Side-chain replacements in a nanobody against a KTSC domain-containing protein

The surface covered by our nanobody had two characters: an acidic stretch running from a loop into a helix, and beside it a less polar patch of phenylalanine, proline, glycine and histidine. It belonged to a KTSC domain-containing protein from Gemmatimonadota. Every structure and outcome here was computed, and none was measured.

The target, possibly one domain of the full protein: MKRERLDSSSLASAGYDPAAHVLEVEFRNGGIYQYFDVDGDEYHEFRTAPSKGRYLNTRIKPGHPARKLSPPRRRR

The starting nanobody: QLQLVESGGGLVQAGGSMRLSCAASRNIEDDYVGWHRQAPGKQRELVAKIAGDFIYYADSVKGRFTISRDNTKNTVYLQMNSLKVEDTAVYYCAAFDRFEIRRYWGQGTQVTVSS

In silico complex, binder last:
């Protein structure tokens, strides 16, 4: 999914698919998660929240199923 | 293959109360279930959601509406108290199946609040 960079200490980027209602978030530690059942109003609130990390932890994570995408490769 | 049927809507005077029911065709204990509403000329908005122990309410209904569920009846409720004219809308039940990654909708039930 195409993502835009975020001004956040814990979140690196986010993207939203309005047709599928999927929020995709890249964490600064490299993890990428998809959150399902996210309405456009919820995404707008997330994008405009003073702390996007806090919004994610208190409003998105508890109320939405999630899937972790493949971890960043490459170790080595 | 999830069917949702809303009931309990109708006409009520401002200040009154009404309870909506959403009956599901299967157990929805593991589903993410919400009530949405759409007033004429407006976008559909999320009103309340229940997911496990998590409960969400839109600011416009906090303190007046209560979402609850009875897993033995596969039913989710929306208790609406202190109703206002601006609560007039078609109310839709939605359930998200996390295994299919799919949202199911009911047909909606009309709630009309008269002053």
């Amino acid at each position: 999914m195409k993502r835009e960079r975020l001004d956040s200490s814990s979140l690196a980027s986010a993207g939203y698919d309005p047709a599928a209602h999927v929020l995709e978030v890249e964490f600064r530690n490299g993890g990428i998660y998809q959150y399902f059942d996210v309405d456009g109003d919820e995404y707008h609130e997330f994008r405009t929240a003073p702390s996007k990390g806090r919004y994610l932890n208190t409003r998105i994570k508890p109320g939405h199923p999630a899937r972790k995408l493949s971890p960043p490769r490459r170790r080595r | 293959q999830l069917q949702l049927v809303e009931s309990g809507g109708g006409l009520v005077q401002a200040g009154g109360s009404m309870r909506l029911s959403c009956a599901a065709s299967r157990n929805i204990e593991d589903d993410y279930v919400g009530w949405h509403r759409q007033a004429p000329g407006k976008q559909r908005e999320l009103v309340a959601k229940i997911a496990g122990d998590f409960i969400y309410y839109a600011d416009s209904v906090k303190g007046r509406f209560t979402i609850s569920r009875d897993n033995t009846k596969n039913t989710v409720y929306l208790q609406m108290n202190s109703l206002k004219v601006e609560d007039t809308a078609v109310y839709y039940c939605a359930a998200f199946d996390r295994f299919e990654i799919r949202r199911y909708w009911g047909q909606g039930t009309q709630v009309t609040v008269s002053s």

Numbering ran sequentially along each chain, with no antibody scheme. Each candidate carried replacements in the binder and was compared with its parent, the best design so far, which I'll call the incumbent.

We began in CDR3 with p.Arg103Thr, at an arginine that formed salt bridges with the target's Asp37 and Asp39. The binder was predicted to bind less readily. No reliable pose emerged, but a short, neutral threonine presumably could not replace that charge pairing.

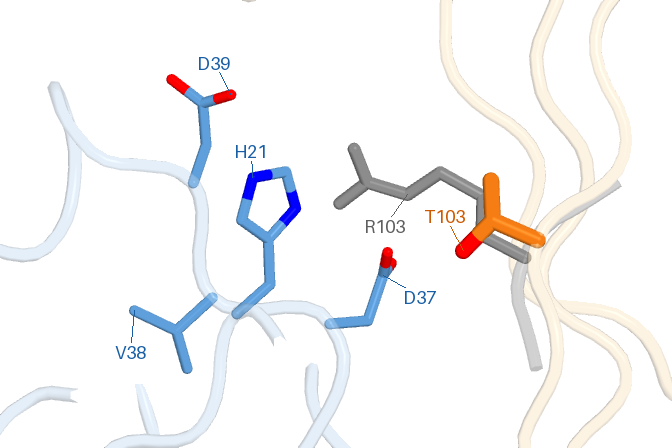
Close-up of p.Arg103Thr, with the old side chain gray, the new one orange, and target His21, Asp37, Val38 and Asp39 blue. These views use one predicted model apiece and draw its polar contacts as dashes; a bond that most other predictions lack is treated as absent in the text.

With p.Arg103Ile, a hydrophobic side chain faced the same aspartates. Binding was expected to be looser than the incumbent's. The placement was again uncertain, and the missing positive charge was again the likely cause.

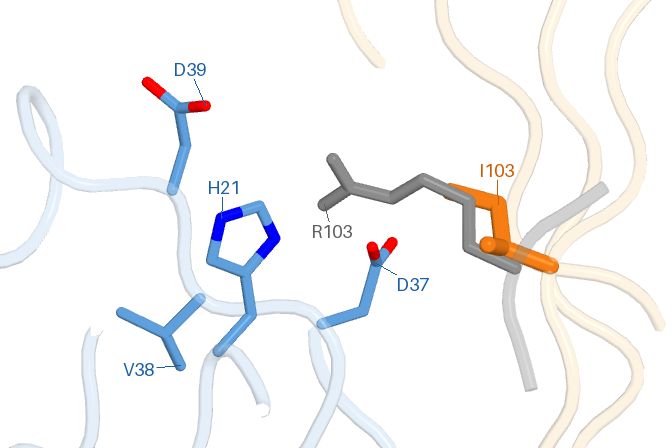
Close-up of p.Arg103Ile with target Asp37 and Asp39.

Next came p.Lys49Asn with p.Phe96Val. The CDR2 lysine formed salt bridges with target Asp37 and Glu42 and hydrogen-bonded to the backbone of Asp37 and Gly63, while the CDR3 phenylalanine lay against target Phe36, Asp37 and Pro65. The predicted binding outlook was strongly negative. The complex could not be modelled confidently, and either the lost charge or the lost ring could have been responsible.

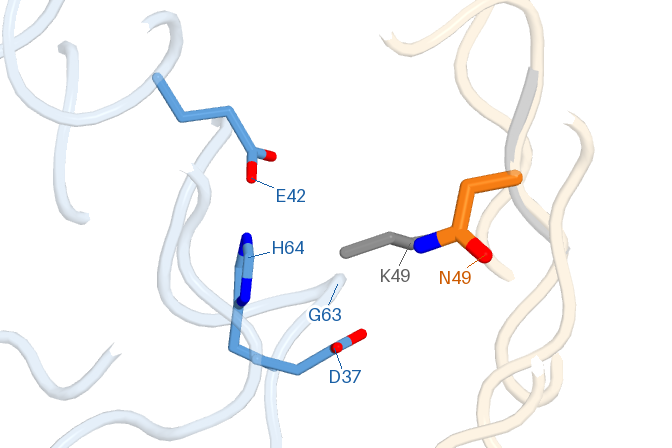
The p.Lys49Asn replacement, overlaid on the incumbent's pose, with target Asp37, Glu42 and Gly63.

Another candidate paired p.Tyr32Glu in CDR1 with p.Phe54Tyr in CDR2. The old tyrosine rested on target Gly63, His64 and Pro65, and the phenylalanine on Pro62 and Gly63. This binder was predicted to engage far less readily, and its pose was unresolved. An added carboxylate may have been repelled by the acidic surface, though neither replacement was tested alone.

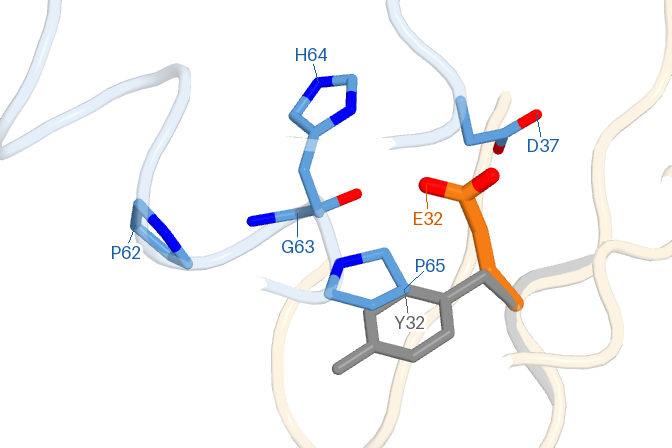
The p.Tyr32Glu replacement, overlaid on the incumbent's pose, with target Asp37, His64 and Pro65.

Then p.Tyr32Trp and p.Arg103His changed that same tyrosine and the arginine bridging the target's aspartates. Modelled binding was much looser than the incumbent's, with no trustworthy geometry. Histidine, being short and mostly neutral, probably substituted poorly for arginine, and the tryptophan's share remained unknown.

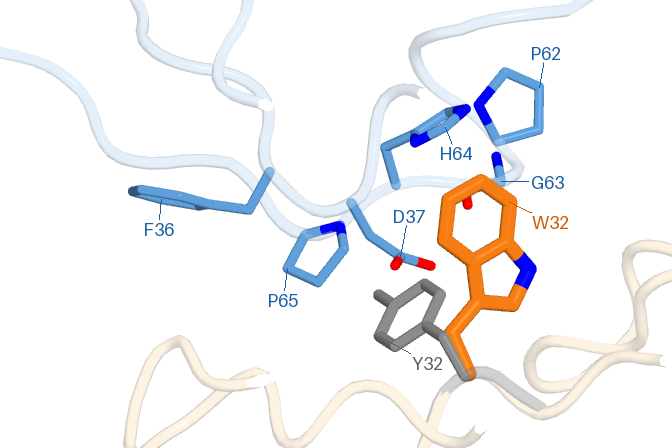
The p.Tyr32Trp replacement, overlaid on the incumbent's pose, with target Gly63, His64 and Pro65.

The pair p.Phe96Ile and p.Arg103Ala altered the ring on target Phe36 and Pro65 along with the charge beside Asp37 and Asp39. The computed outlook was sharply unfavorable. New contacts could not be assigned, but CDR3 had plausibly lost packing and electrostatic attraction together.

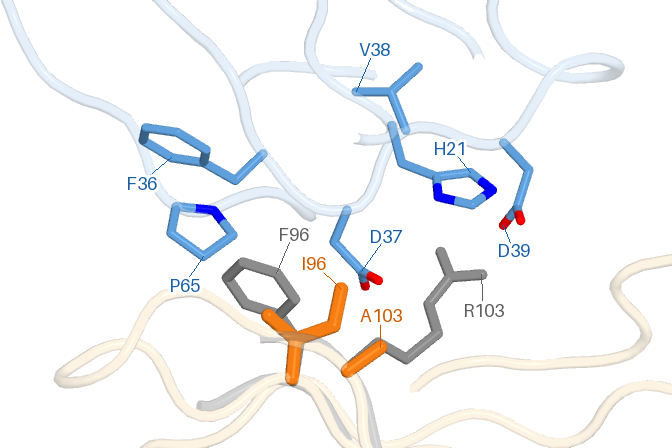
Both p.Phe96Ile and p.Arg103Ala, overlaid on the incumbent's pose, with target Phe36, Asp37, Asp39 and Pro65.

In p.Ala51Phe with p.Phe96His, the CDR2 alanine had only grazed target Pro62 and Gly63, whereas the phenylalanine had covered Phe36, Asp37 and Pro65. The binder was expected to bind far less readily. Without a dependable pose, crowding at position 51 and a more polar ring at 96 both remained possible explanations.

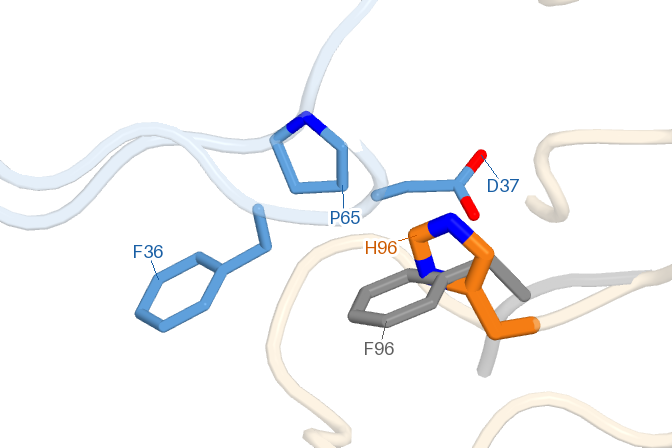
The p.Phe96His replacement, overlaid on the incumbent's pose, with target Phe36, Asp37 and Pro65.

The replacement p.Tyr56Trp enlarged a CDR2 ring that leaned on target Arg59. Predicted binding was tighter, and this candidate became the incumbent. The tryptophan lay against target Asp41, Glu42 and Glu45 and hydrogen-bonded to Glu45. Its indole probably suited this acidic helix by combining a broad face with a hydrogen-bond donor. Binder Leu46 also reached target Asp39, although binder Asp59 came near the like charge of target Glu45.

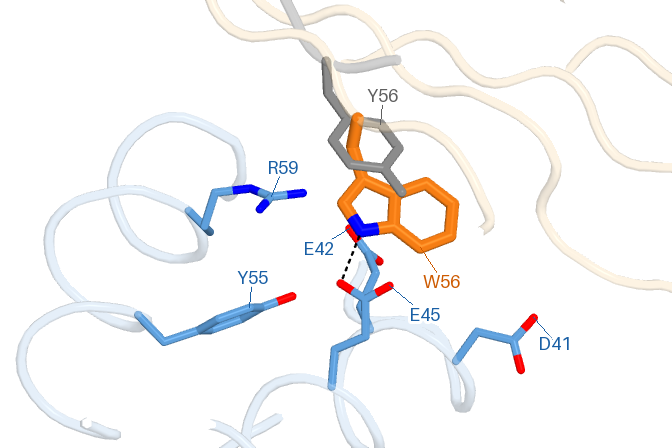
Close-up of p.Tyr56Trp with target Asp41, Glu42, Glu45 and Arg59.

On that background, p.Tyr32Ala and p.Phe54Ile removed one ring from target Gly63, His64 and Pro65 and another from Arg59, Pro62 and Gly63. The predicted outlook was positive, and both were carried forward. The alanine just brushed target Asp37, and the isoleucine touched Pro62. Binder Lys49 gave up hydrogen bonds to target Gly63 and His64 but gained a salt bridge to Asp39 and packing against Glu42, while the backbone of binder Ile55 hydrogen-bonded to target Arg59. Smaller side chains may have let the binder settle differently, though neither could be credited alone.

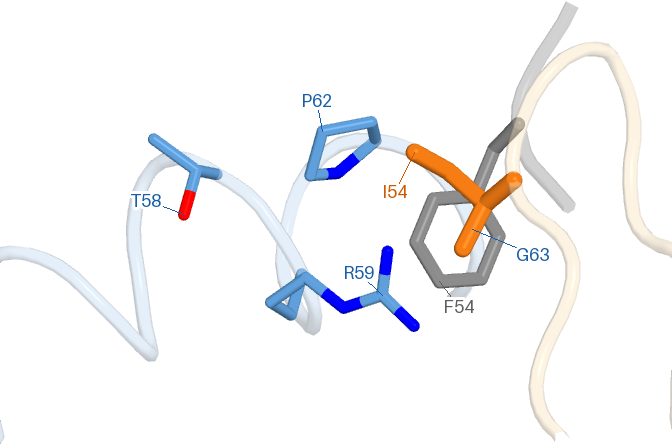
Close-up of p.Phe54Ile with target Arg59, Pro62 and Gly63.

Next was p.Ala51His, at an alanine now resting on target Gly63. The binder was predicted to bind less readily. Histidine kept that contact and added a hydrogen bond to the glycine's backbone, so the contacts did not explain the decline.

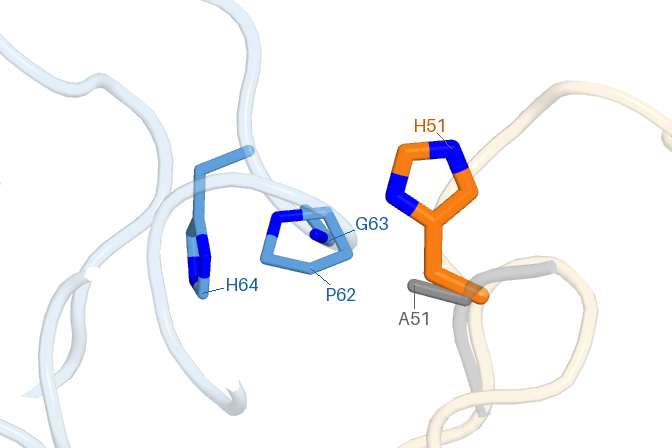
Close-up of p.Ala51His with target Pro62, Gly63 and His64.

With p.Ile54Met, the branched side chain on target Pro62 became longer and more flexible. Computed binding was looser than the incumbent's. Methionine lay against target Arg59 instead, and binder Lys49 regained its hydrogen bond to target His64. Perhaps a compact fit against the proline was worth more than either.

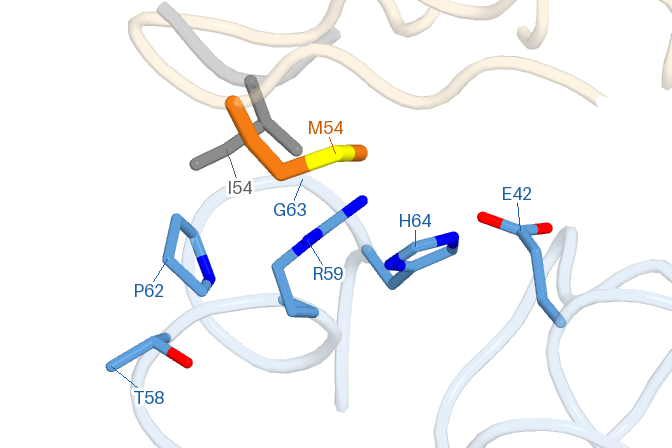
Close-up of p.Ile54Met with target Arg59, Pro62 and His64.

Then p.Ala32Leu extended the alanine that scarcely reached target Asp37. The modelled outlook was favorable, making this the incumbent. Leucine nestled against target Asp37, His64 and Pro65, and the backbone of binder Leu46 gained a hydrogen bond to target Asp41. A medium-sized aliphatic group apparently filled space that alanine had left open.

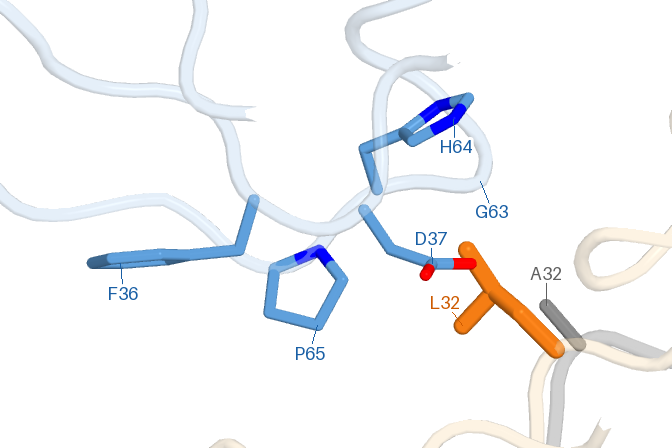
Close-up of p.Ala32Leu with target Asp37, His64 and Pro65.

Back in CDR3, p.Arg98Met replaced an arginine that rested against target Pro65. The binder was predicted to bind far less readily and could not be placed reliably. That packing alone hardly explained so large an effect, though the positive charge may have helped near an acidic surface.

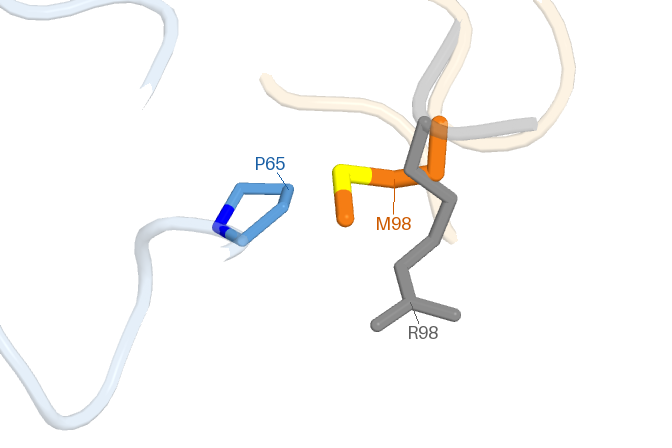
The p.Arg98Met replacement, overlaid on the incumbent's pose, with target Pro65.

The combination of p.Phe96Lys and p.Arg98Ala changed the same arginine and the ring on target Phe36, Asp37 and Pro65. Expected binding was far looser than the incumbent's, and the pose was uncertain. A nearby lysine seemingly could not compensate for removing both side chains from the proline.

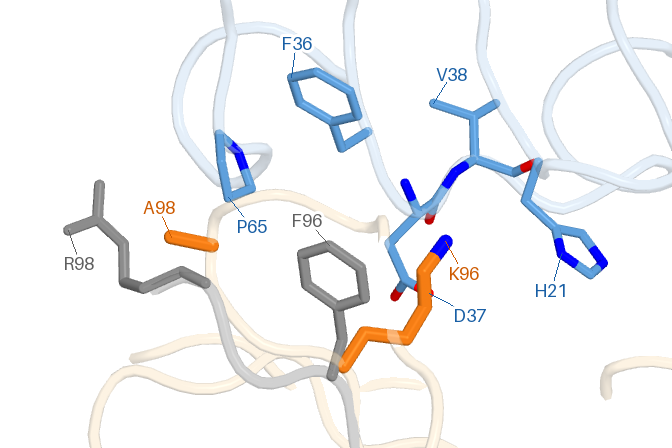
Both p.Phe96Lys and p.Arg98Ala, overlaid on the incumbent's pose, with target Phe36, Asp37 and Pro65.

On its own, p.Phe96Leu exchanged that ring for an aliphatic side chain. The predicted outlook was strongly negative. Leucine still touched target Asp37 and Pro65 but missed Phe36, suggesting that contact between the aromatic rings mattered. Binder Ile101 reached target Pro65 as binder Leu32 left it, binder Ile55 lost its hydrogen bond to target Arg59, and binder Glu45 approached the like charge of target Asp41.

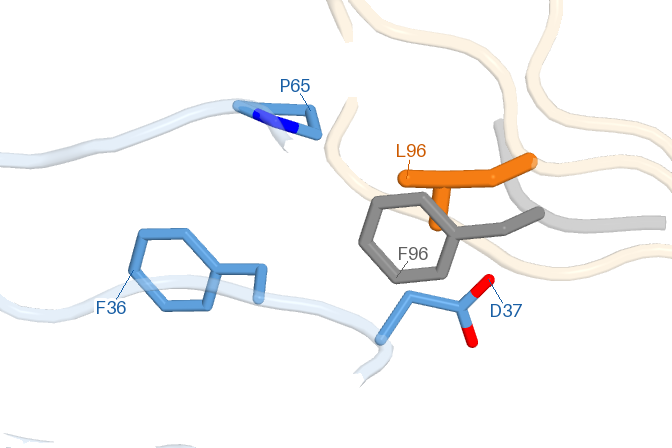
Close-up of p.Phe96Leu with target Phe36, Asp37 and Pro65.

For p.Arg103Tyr, the outgoing arginine touched target His21 besides pairing with Asp37 and Asp39. The binder was expected to engage much less readily. No credible pose emerged, but as with threonine and isoleucine, a neutral side chain probably could not satisfy the aspartates.

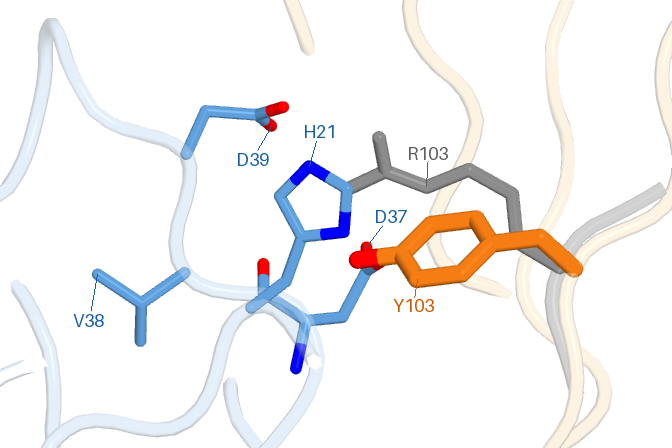
The p.Arg103Tyr replacement, overlaid on the incumbent's pose, with target His21, Asp37 and Asp39.

In CDR2, p.Ile55Trp and p.Trp56Lys changed the residue whose backbone bonded to target Arg59 and the indole on Asp41, Glu42 and Glu45. Predicted binding was far looser than the incumbent's. The backbone bond survived, and lysine formed a salt bridge with target Asp41 and touched Glu42. However, its contacts no longer included target Glu45, and binder Leu46 lost its hold on target Asp39, Asp41 and Glu42. Charge probably could not replace the indole's breadth, although the bulk at 55 may have contributed.

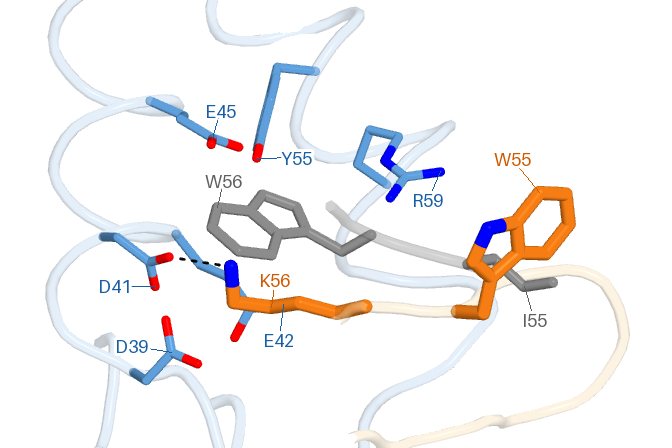
Close-up of p.Ile55Trp and p.Trp56Lys with target Asp41, Glu42, Glu45 and Arg59.

The best design overall therefore carried p.Tyr32Leu, p.Phe54Ile and p.Tyr56Trp. It ranked far above the start and had a confidently predicted interface.

Its sequence: QLQLVESGGGLVQAGGSMRLSCAASRNIEDDLVGWHRQAPGKQRELVAKIAGDIIWYADSVKGRFTISRDNTKNTVYLQMNSLKVEDTAVYYCAAFDRFEIRRYWGQGTQVTVSS

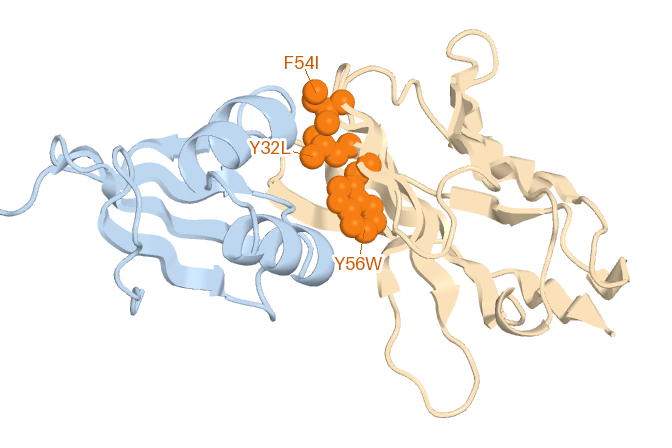
The whole final complex, with the target pale blue, the binder pale orange, and side chains differing from the start as orange spheres.

So what did this target want? The predictions favored positive charge facing its Asp37 and Asp39, supplied by binder Arg103 and Lys49, though the lysine was never changed alone. They favored an aromatic binder Phe96 against target Phe36, binder Arg98 beside target Pro65, and a broad, hydrogen-bonding Trp56 from the binder on the acidic helix, alongside its framework Leu46.

Along the target's proline-containing loop, they preferred modest aliphatic side chains on the binder: leucine over alanine at 32, isoleucine over methionine at 54, and alanine over histidine at 51. They argued against neutralizing either of those CDR3 arginines, giving up the rings at 96 and 56, or assuming that an added hydrogen bond or salt bridge would by itself improve a design.